# Tuning a minibinder against a DUF1488 family protein

The target, a DUF1488 family protein from Gammaproteobacteria: MNIEFIGDCVQNENFQISFQAKVDGQPIVCVVSTEALQDINPNTRARPVASQCLDNKSKLEEIATRKIQDGQVENGKVFISQSDVL

The starting minibinder, 92 residues long: SKRRIVDVVAEFPFDENGEVPPIKTEEDLEKVINKIAEEVAREVFGAEEVEEDKSSRLYMVKDGKRKPLRYQNMLEVSSKTLKIRIRIIVEE

Computed backbone of the complex, before any changes:
Amino acid sequence: MNIEFIGDCVQNENFQISFQAKVDGQPIVCVVSTEALQDINPNTRARPVASQCLDNKSKLEEIATRKIQDGQVENGKVFISQSDVL
Amino acid sequence: SKRRIVDVVAEFPFDENGEVPPIKTEEDLEKVINKIAEEVAREVFGAEEVEEDKSSRLYMVKDGKRKPLRYQNMLEVSSKTLKIRIRIIVEE
Repeated sequence: MNIEFIGDCVQNENFQISFQAKVDGQPIVCVVSTEALQDINPNTRARPVASQCLDNKSKLEEIATRKIQDGQVENGKVFISQSDVL
Repeated sequence: SKRRIVDVVAEFPFDENGEVPPIKTEEDLEKVINKIAEEVAREVFGAEEVEEDKSSRLYMVKDGKRKPLRYQNMLEVSSKTLKIRIRIIVEE
């Protein structure tokens, strides 16, 4: 299984934060919950959401990798929740 | 998921130097956002207090209960203004 992470974090008008991966060439979107993002580093809660994601990208990628390897992919998406950040 | 969400926009004009004097540092930005979140917690969510624990997590206190208080923000820059879009979230 070949997992590549592509580009930086992307935010939308609805405060959703995601980043992209390819798993054996197939596109996967990694979606990060507010709770997960802020529990990684609560000291940065006031920074813009894209900045919080970028600052913690490597940790989020580790979590996404584990979830992909465990088959926790739904409709081309991986959801990183609060419980994943321990 | 049981959440109460309030979106707020704060808008600041750029001065002649292209700066926003009330917000010159990341610390200034944090103070503005925290103040808005506290005001929303009190005025909209009916919070009696807003508390920060030793791990920098925020809670609102209402009716003897502590509920996580979270916010997200996005900066939106135009030619004339800096907008801060803030989403304030309380989990029921």

The site spans a strand and loop segment of the target from Gln11 to Ile17, including the aromatic Phe15, and a largely helical stretch from Thr34 to Gln52, with Gln82 nearby. Target Glu35 and Asp39 supply negative charge, while Arg45 and Arg47 flank the small Ala46 with positive charge.

All structures and outcomes here are computed predictions, and none has been measured. Each variant is built on and compared with the best design so far, called the reference. Mutations are always in the binder, and target residues are labelled as such.

## Asparagine 34 to tyrosine, asparagine 73 to phenylalanine

Asn34 lies in helix 1 and Asn73 in strand 5. Their contacts are unknown, because the starting design cannot be placed reliably on the target. With aromatic rings at both positions, the variant comes out behind in the prediction. Its placement is also uncertain, so no contact explains the result, and the start remains the reference.

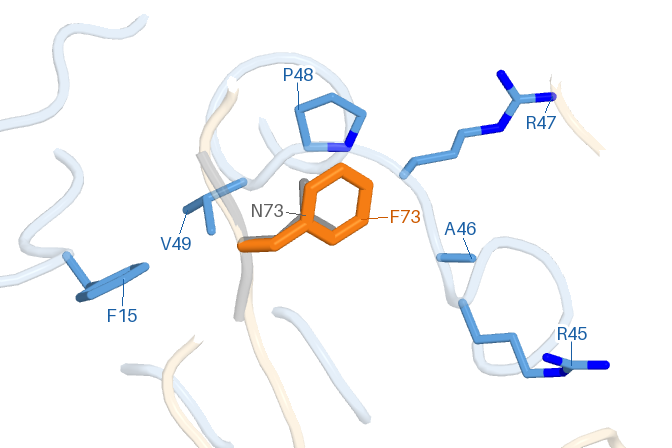
Asparagine 73 to phenylalanine, with the old side chain gray, the new one orange, and target residues including Phe15, Arg45 and Arg47 blue. Here and below, any dashes link polar atoms that lie close in one sampled model; only those that persist from model to model count as bonds in the text.

## Glutamate 30 to isoleucine, asparagine 34 to aspartate, arginine 70 to tyrosine

Glu30 and Asn34 in helix 1 and Arg70 in strand 5 likewise have no defined partners. The modelled interface improves, and this variant becomes the reference.

Ile30 rests against target Ala46, and Asp34 forms a salt bridge with target Arg45. Tyr70 lies across target Glu35, Gln38 and Asp39 and hydrogen bonds to target Asp39 and Gln82. Nonpolar contact, paired charges and a ring with a polar tip all plausibly suit these partners, but their contributions cannot be separated.

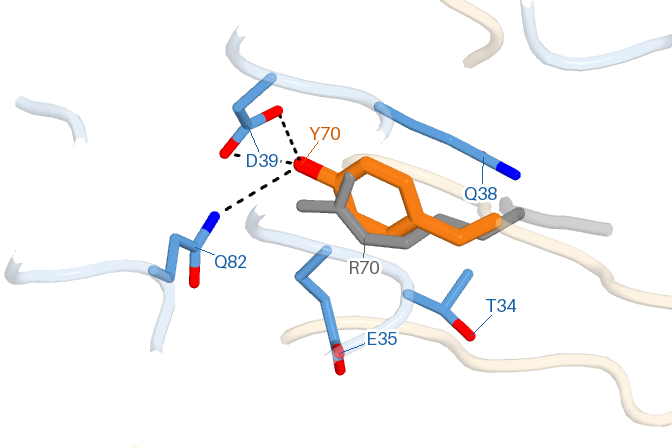
Arginine 70 to tyrosine, beside target Glu35, Gln38, Asp39 and Gln82.

## Serine 55 to leucine

Ser55, in a loop, only grazes target Pro42 and Asn43. Leucine leaves predicted binding about the same and is not kept. It merely brushes target Pro42, probably burying too little surface to matter.

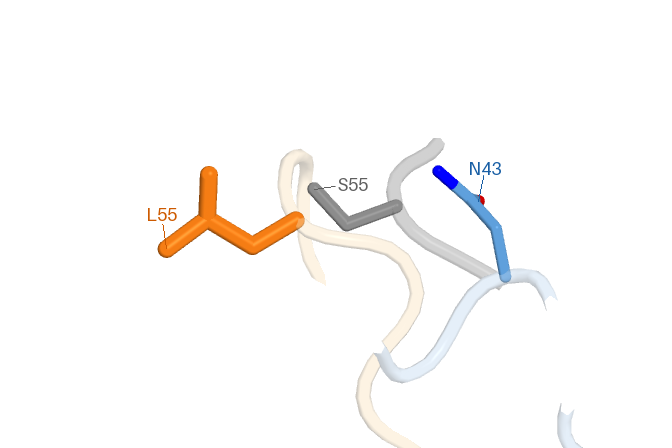
Serine 55 to leucine, near target Asn43.

## Arginine 85 to aspartate, arginine 87 to tryptophan, isoleucine 89 to threonine

On strand 6, Arg85 and Arg87 lean on target Phe15 and hydrogen bond to the target backbone at Glu13 and Asn14, respectively. Ile89 touches target Thr34 and Glu35.

The mutations are predicted to destabilize the complex severely and are dropped. The binder no longer has a dependable placement, perhaps because charge, bulk and polarity all change along one contact strip.

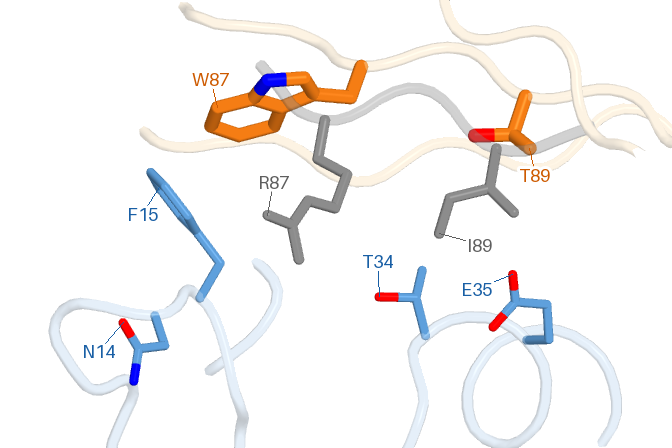
Arginine 87 to tryptophan and isoleucine 89 to threonine, with target Asn14, Phe15, Thr34 and Glu35.

## Methionine 74 to glutamine, arginine 87 to glutamine

Met74 in strand 5 contacts target Gln11, Glu13 and Phe15, while Arg87 meets target Phe15 and the Asn14 backbone. The pair is predicted to boost binding and is carried forward.

Both glutamines lie against target Phe15. Nearby, Gln72 gains a hydrogen bond to target Thr34 and contact with target Val49, and Asn73 bonds to the backbone of target Ala46. Strand 5 may be settling more closely into the site.

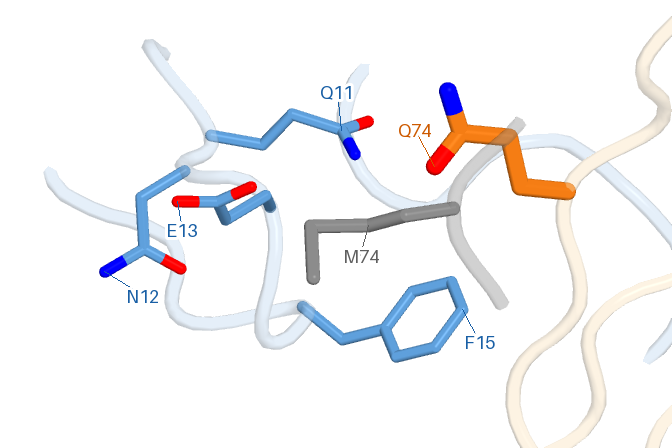
Methionine 74 to glutamine, with target Gln11, Asn12, Glu13 and Phe15.

## Aspartate 7 to asparagine, leucine 29 to arginine, isoleucine 33 to phenylalanine

Asp7 in strand 1 and Ile33 in helix 1 have no lasting target contact, and Leu29, in the same helix, just reaches target Ala46. This variant comes out ahead in the prediction and becomes the reference.

Arg29 and Phe33 both press on target Ala46, and Arg29 also hydrogen bonds to its backbone. Asn7 only skims target Phe15. Glu26 and Asn73 gain contacts with target Arg47, though some hydrogen bonds elsewhere disappear. The larger side chains may help helix 1 reach the target loop.

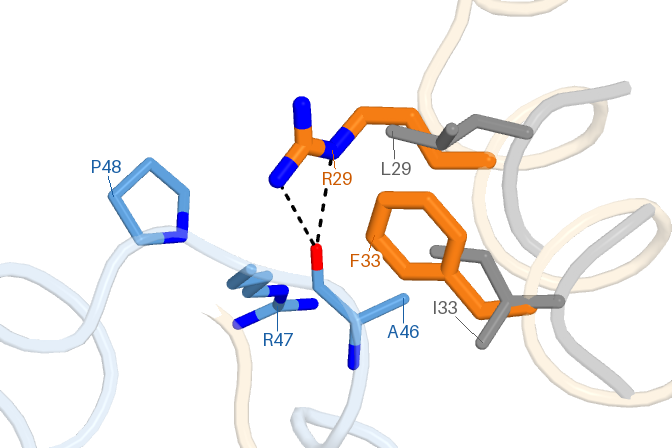
Leucine 29 to arginine and isoleucine 33 to phenylalanine, with target Ala46, Arg47 and Pro48.

## Serine 56 to alanine, arginine 85 to lysine, isoleucine 89 to leucine

Ser56 in strand 3 sits against target Pro42 and Asn43, and its backbone bonds to target Arg45. Arg85 engages target Glu13 and Phe15, and Ile89 meets target Thr34 and Glu35.

These conservative mutations are expected to hurt greatly, so the reference stands. Ala56 keeps only the backbone bond, Lys85 keeps only the contact with target Phe15, and Leu89 hardly reaches target Thr34. Several small losses of fit may add up.

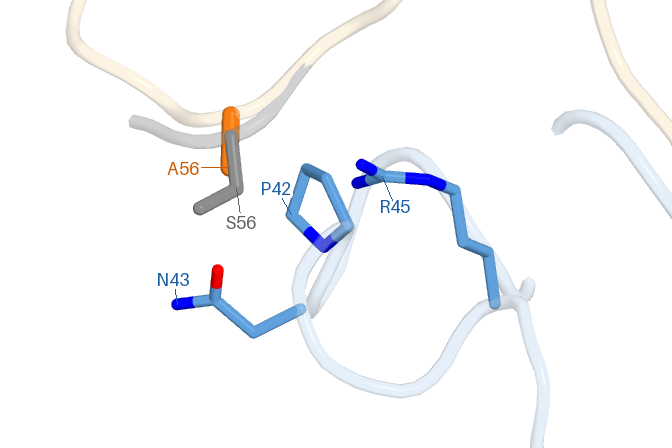
Serine 56 to alanine, with target Pro42, Asn43 and Arg45.

## Arginine 85 to lysine, glutamate 91 to asparagine

Arg85 touches target Phe15 and bonds to the target backbone at Glu13. Further along strand 6, Glu91 lies against target Glu35, which shares its negative charge. The modelled interface improves, and both mutations stay.

Lys85 retains the contact with target Phe15, and Asn91 lightly touches target Glu35 and Gln82. Relief of charge repulsion is a likely reason, although it is not tested alone. Lysine at 85 is evidently tolerable in this combination.

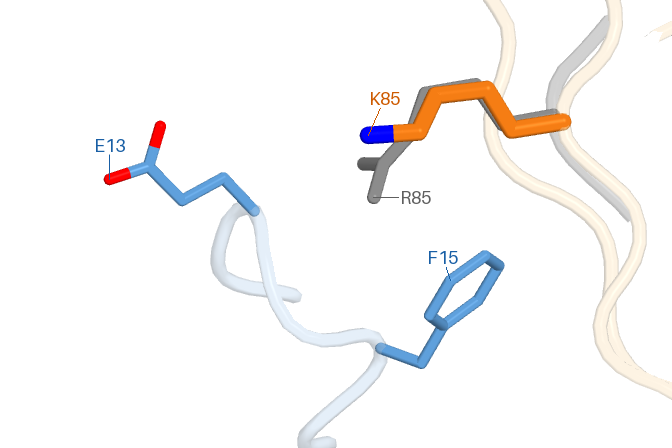
Arginine 85 to lysine, with target Glu13 and Phe15.

## Asparagine 73 to isoleucine

Asn73 links two parts of the site: its backbone bonds to target Gln11, and its side chain to the backbone of target Arg47. Isoleucine is predicted to diminish binding sharply and is discarded. The binder's position becomes uncertain, probably in part because a branched hydrocarbon cannot replace the amide's hydrogen bond.

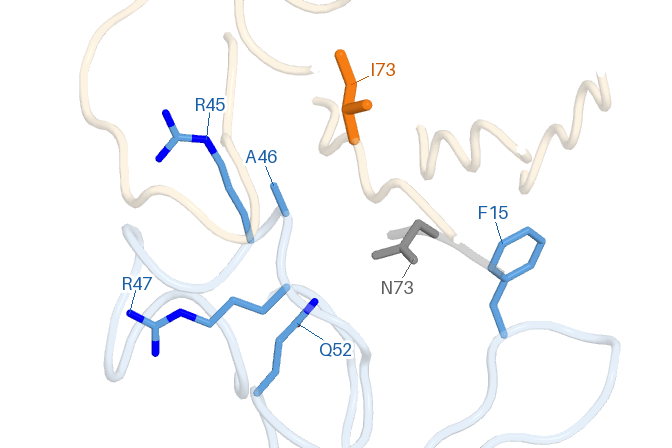
Asparagine 73 to isoleucine, overlaid on the reference pose, with target Phe15, Arg45, Ala46, Arg47 and Gln52.

## Aspartate 63 to asparagine

Asp63 occupies a loop with no persistent target contact. Neutralizing it is expected to help, and Asn63 joins the reference. It makes no steady contact either, so the interface contacts do not explain the gain.

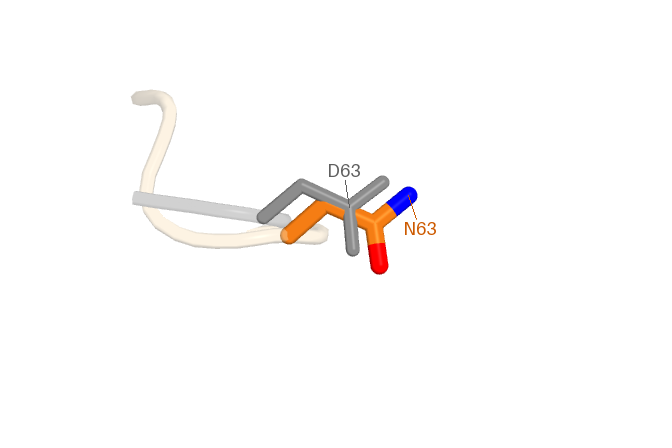
Aspartate 63 to asparagine, with no target residue close enough to draw.

## Arginine 29 to tyrosine, arginine 57 to alanine, tyrosine 71 to phenylalanine

Arg29 holds target Ala46. Arg57 in strand 3 touches target Pro42 and forms a salt bridge and a hydrogen bond with target Asp39. Tyr71 in strand 5 covers target Arg45 and Ala46, and its backbone bonds to target Gln38.

The modelled interface deteriorates badly, and none of the mutations is kept. Tyr29 loses the hydrogen bond to target Ala46, Phe71 slips off that residue, and Ala57 has no steady partner. Losing the salt bridge is one plausible cause among these.

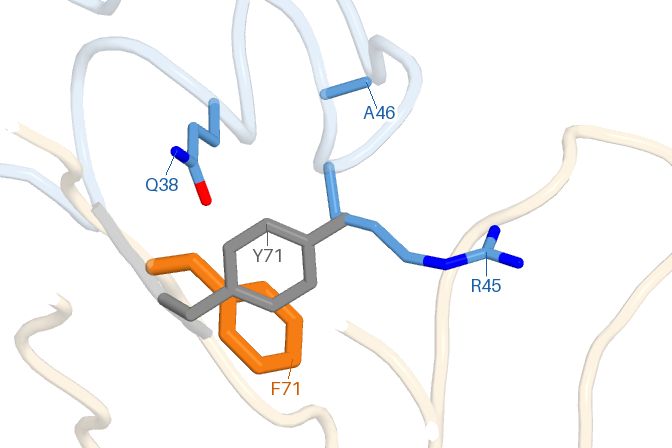
Tyrosine 71 to phenylalanine, with target Gln38, Arg45 and Ala46.

## Leucine 58 to aspartate

Leu58 in strand 3 lies against target Arg45. With aspartate there, the variant comes out far behind in the prediction, so leucine stays.

Asp58 does form a salt bridge with target Arg45, but Glu52 loses its own, and Ser56 and Arg57 also give up contacts. Since binder Asp34 and Glu52 already pair with this arginine in the reference, another acid probably competes with them while sacrificing nonpolar contact.

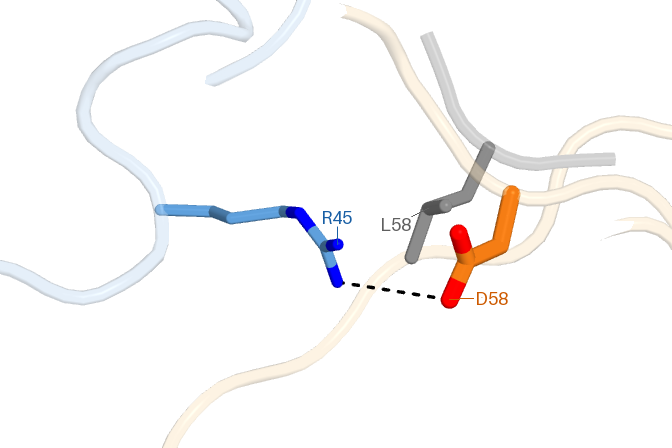
Leucine 58 to aspartate, beside target Arg45.

## Asparagine 7 to aspartate, arginine 29 to leucine, asparagine 91 to aspartate

Asn7 skims target Phe15, Arg29 bonds to the backbone of target Ala46, and Asn91 now bonds to target Glu35. The set is predicted to diminish binding greatly and is not adopted.

All three new residues make only glancing contacts, and both hydrogen bonds vanish. Asp91 also returns negative charge to a position near target Glu35, which may add to the cost.

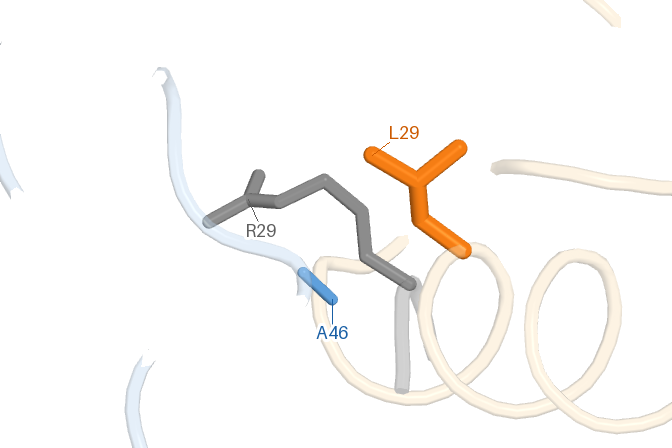
Arginine 29 to leucine, beside target Ala46.

## Serine 55 to tryptophan, tyrosine 70 to asparagine, glutamine 74 to valine

Ser55 grazes target Pro42, and Tyr70 engages target Glu35, Gln38, Asp39 and Gln82. Gln74 touches target Gln11, Glu13 and Phe15 and bonds to the target backbone at Asn12.

Together the mutations are predicted to destabilize the complex markedly, and the reference holds. No reliable arrangement emerges. Shortening two well-connected residues of strand 5 is a likely cause, though the bulky tryptophan could contribute.

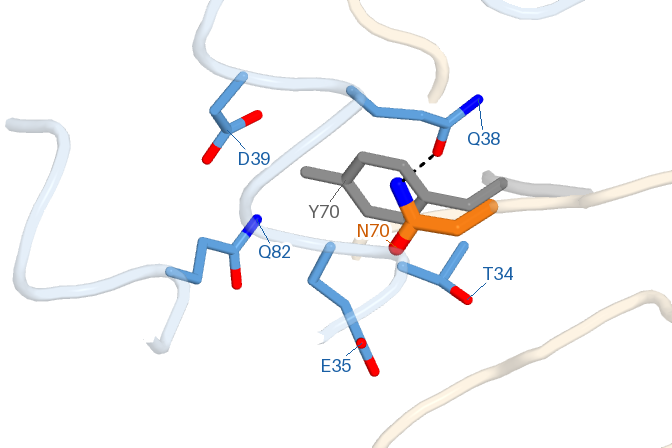
Tyrosine 70 to asparagine, with target Glu35, Gln38, Asp39 and Gln82.

## Glutamine 87 to arginine

Gln87 rests on target Phe15, and this mutation restores the starting residue. It is expected to hurt substantially, so glutamine stays.

Arg87 keeps that contact and regains its bond to the backbone of target Asn14. Other hydrogen bonds rearrange: some appear, but those from Arg29, Gln72 and Asn73 to target Ala46, Gln52 and Gln11, respectively, are lost. Arginine may win its local bond by shifting the wider interface.

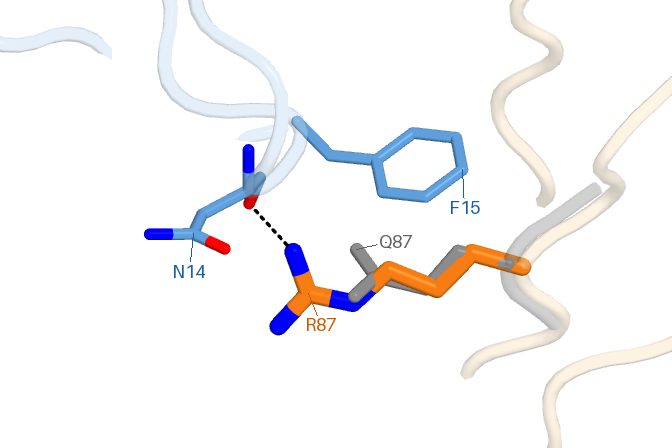
Glutamine 87 to arginine, with target Asn14 and Phe15.

## Asparagine 73 to valine, glutamine 87 to arginine

Asn73 bridges target Gln11 and Arg47, while Gln87 contacts target Phe15. The variant falls far behind in the prediction and is set aside. It cannot be positioned with confidence. Arg87 is already costly alone, so valine's share is unclear, although the lost placement echoes isoleucine at 73.

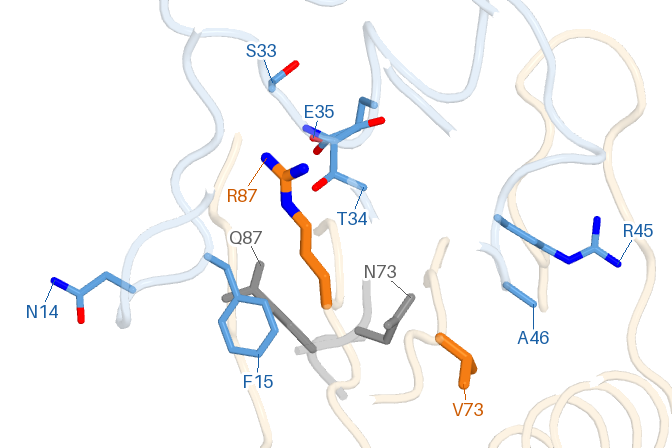
Asparagine 73 to valine and glutamine 87 to arginine, overlaid on the reference pose, with target residues including Asn14, Phe15, Arg45 and Ala46.

## Leucine 58 to aspartate, tyrosine 71 to tryptophan, isoleucine 86 to leucine

Leu58 touches target Arg45, Tyr71 covers target Arg45 and Ala46, and Ile86 in strand 6 brushes target Phe15. The modelled interface deteriorates steeply, leaving the reference in place.

Trp71 and Leu86 keep their predecessors' contacts, but Asp58 scarcely reaches target Arg45, and Glu52 again loses its salt bridge. Aspartate at 58 could account for the result alone, so little can be concluded about the other two mutations.

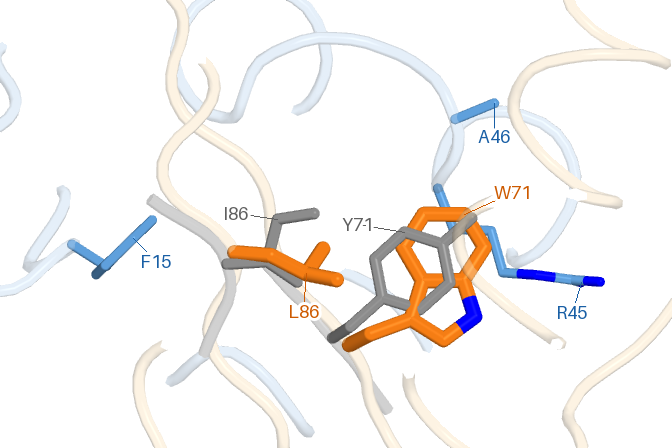
Tyrosine 71 to tryptophan and isoleucine 86 to leucine, with target Phe15, Arg45 and Ala46.

## Glutamate 52 to tyrosine, glutamine 72 to tyrosine

Glu52 in strand 2 pairs with target Arg45. Gln72 nestles among target Phe15, Thr34 and Val49 and bonds to target Gln52. The two tyrosines are predicted to diminish binding severely and are dropped.

Tyr52 only grazes target Arg45, and Leu58 loses contact with it. Tyr72 keeps its packing partners but bonds to the backbone of target Gln16 instead. Either the missing salt bridge or the added bulk could be responsible.

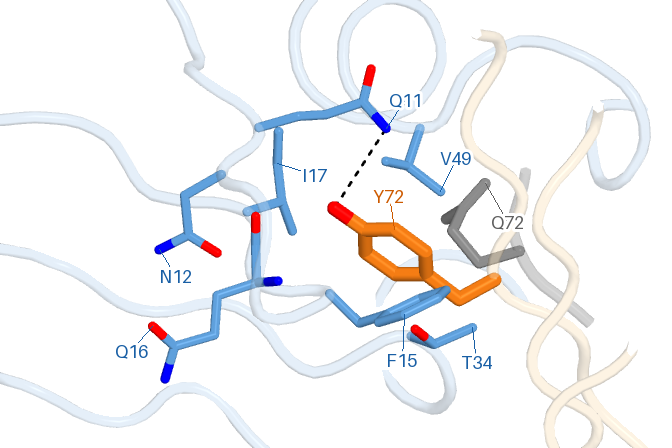
Glutamine 72 to tyrosine, with target residues including Phe15, Gln16, Thr34 and Val49.

## Glutamate 26 to aspartate

Glu26 in helix 1 lies along target Arg47 and forms a salt bridge with it. The shorter acid comes out about level in the prediction and is not kept. Asp26 preserves the salt bridge without the packing, while Arg29 gains contact with target Pro48. Side-chain length seems to matter little while the charge remains.

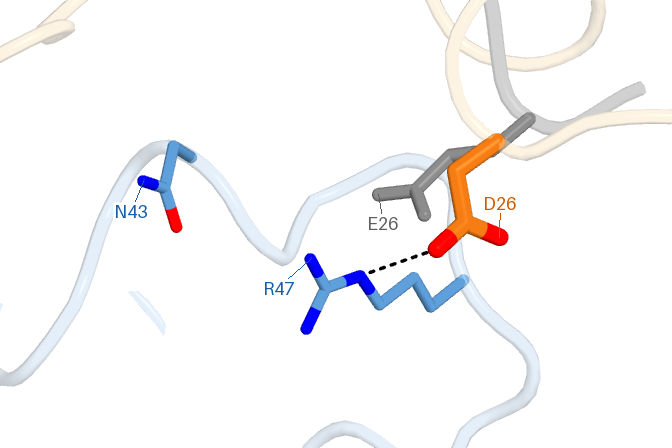
Glutamate 26 to aspartate, with target Asn43 and Arg47.

## The final design

The best design is the reference reached with aspartate 63 to asparagine: SKRRIVNVVAEFPFDENGEVPPIKTEEDRIKVFDKIAEEVAREVFGAEEVEEDKSSRLYMVKNGKRKPLYYQNQLEVSSKTLKIKIQIIVNE

It carries Asn7, Arg29, Ile30, Phe33, Asp34, Asn63, Tyr70, Gln74, Lys85, Gln87 and Asn91. It comes out far ahead of the start in the prediction, with a confidently modelled interface.

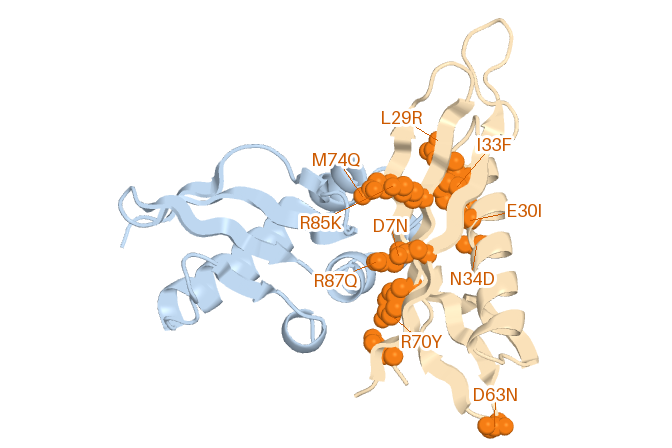
The final complex, with the target pale blue, the binder pale orange, and side chains that differ from the start as orange spheres.

## What this target wants from a binder

The predictions favor an interface centred on strand 5, with side chains that combine close fit and hydrogen bonding. Tyr70 faces the target's acidic helix, Tyr71 covers target Arg45 and Ala46, and the amides Gln72, Asn73 and Gln74 tie the two parts of the site together.

Around the target's basic stretch, the favored design places Asp34, Glu52 and the nonpolar Leu58 at target Arg45, and an acid at position 26 by target Arg47. Arg29, Ile30 and Phe33 surround target Ala46. Elsewhere, Ser56 fits against target Pro42, Arg57 pairs with target Asp39, Ile89 meets target Thr34, and neutral amides at 87 and 91 face target Phe15 and Glu35. Many of these preferences rest on grouped mutations.

The clearest things to avoid, each predicted to be very costly alone, are isoleucine at 73, aspartate at 58 and arginine at 87. An acid at 91 also looks unfavorable. In these models, a new salt bridge or hydrogen bond is a poor trade when it displaces the contacts around it.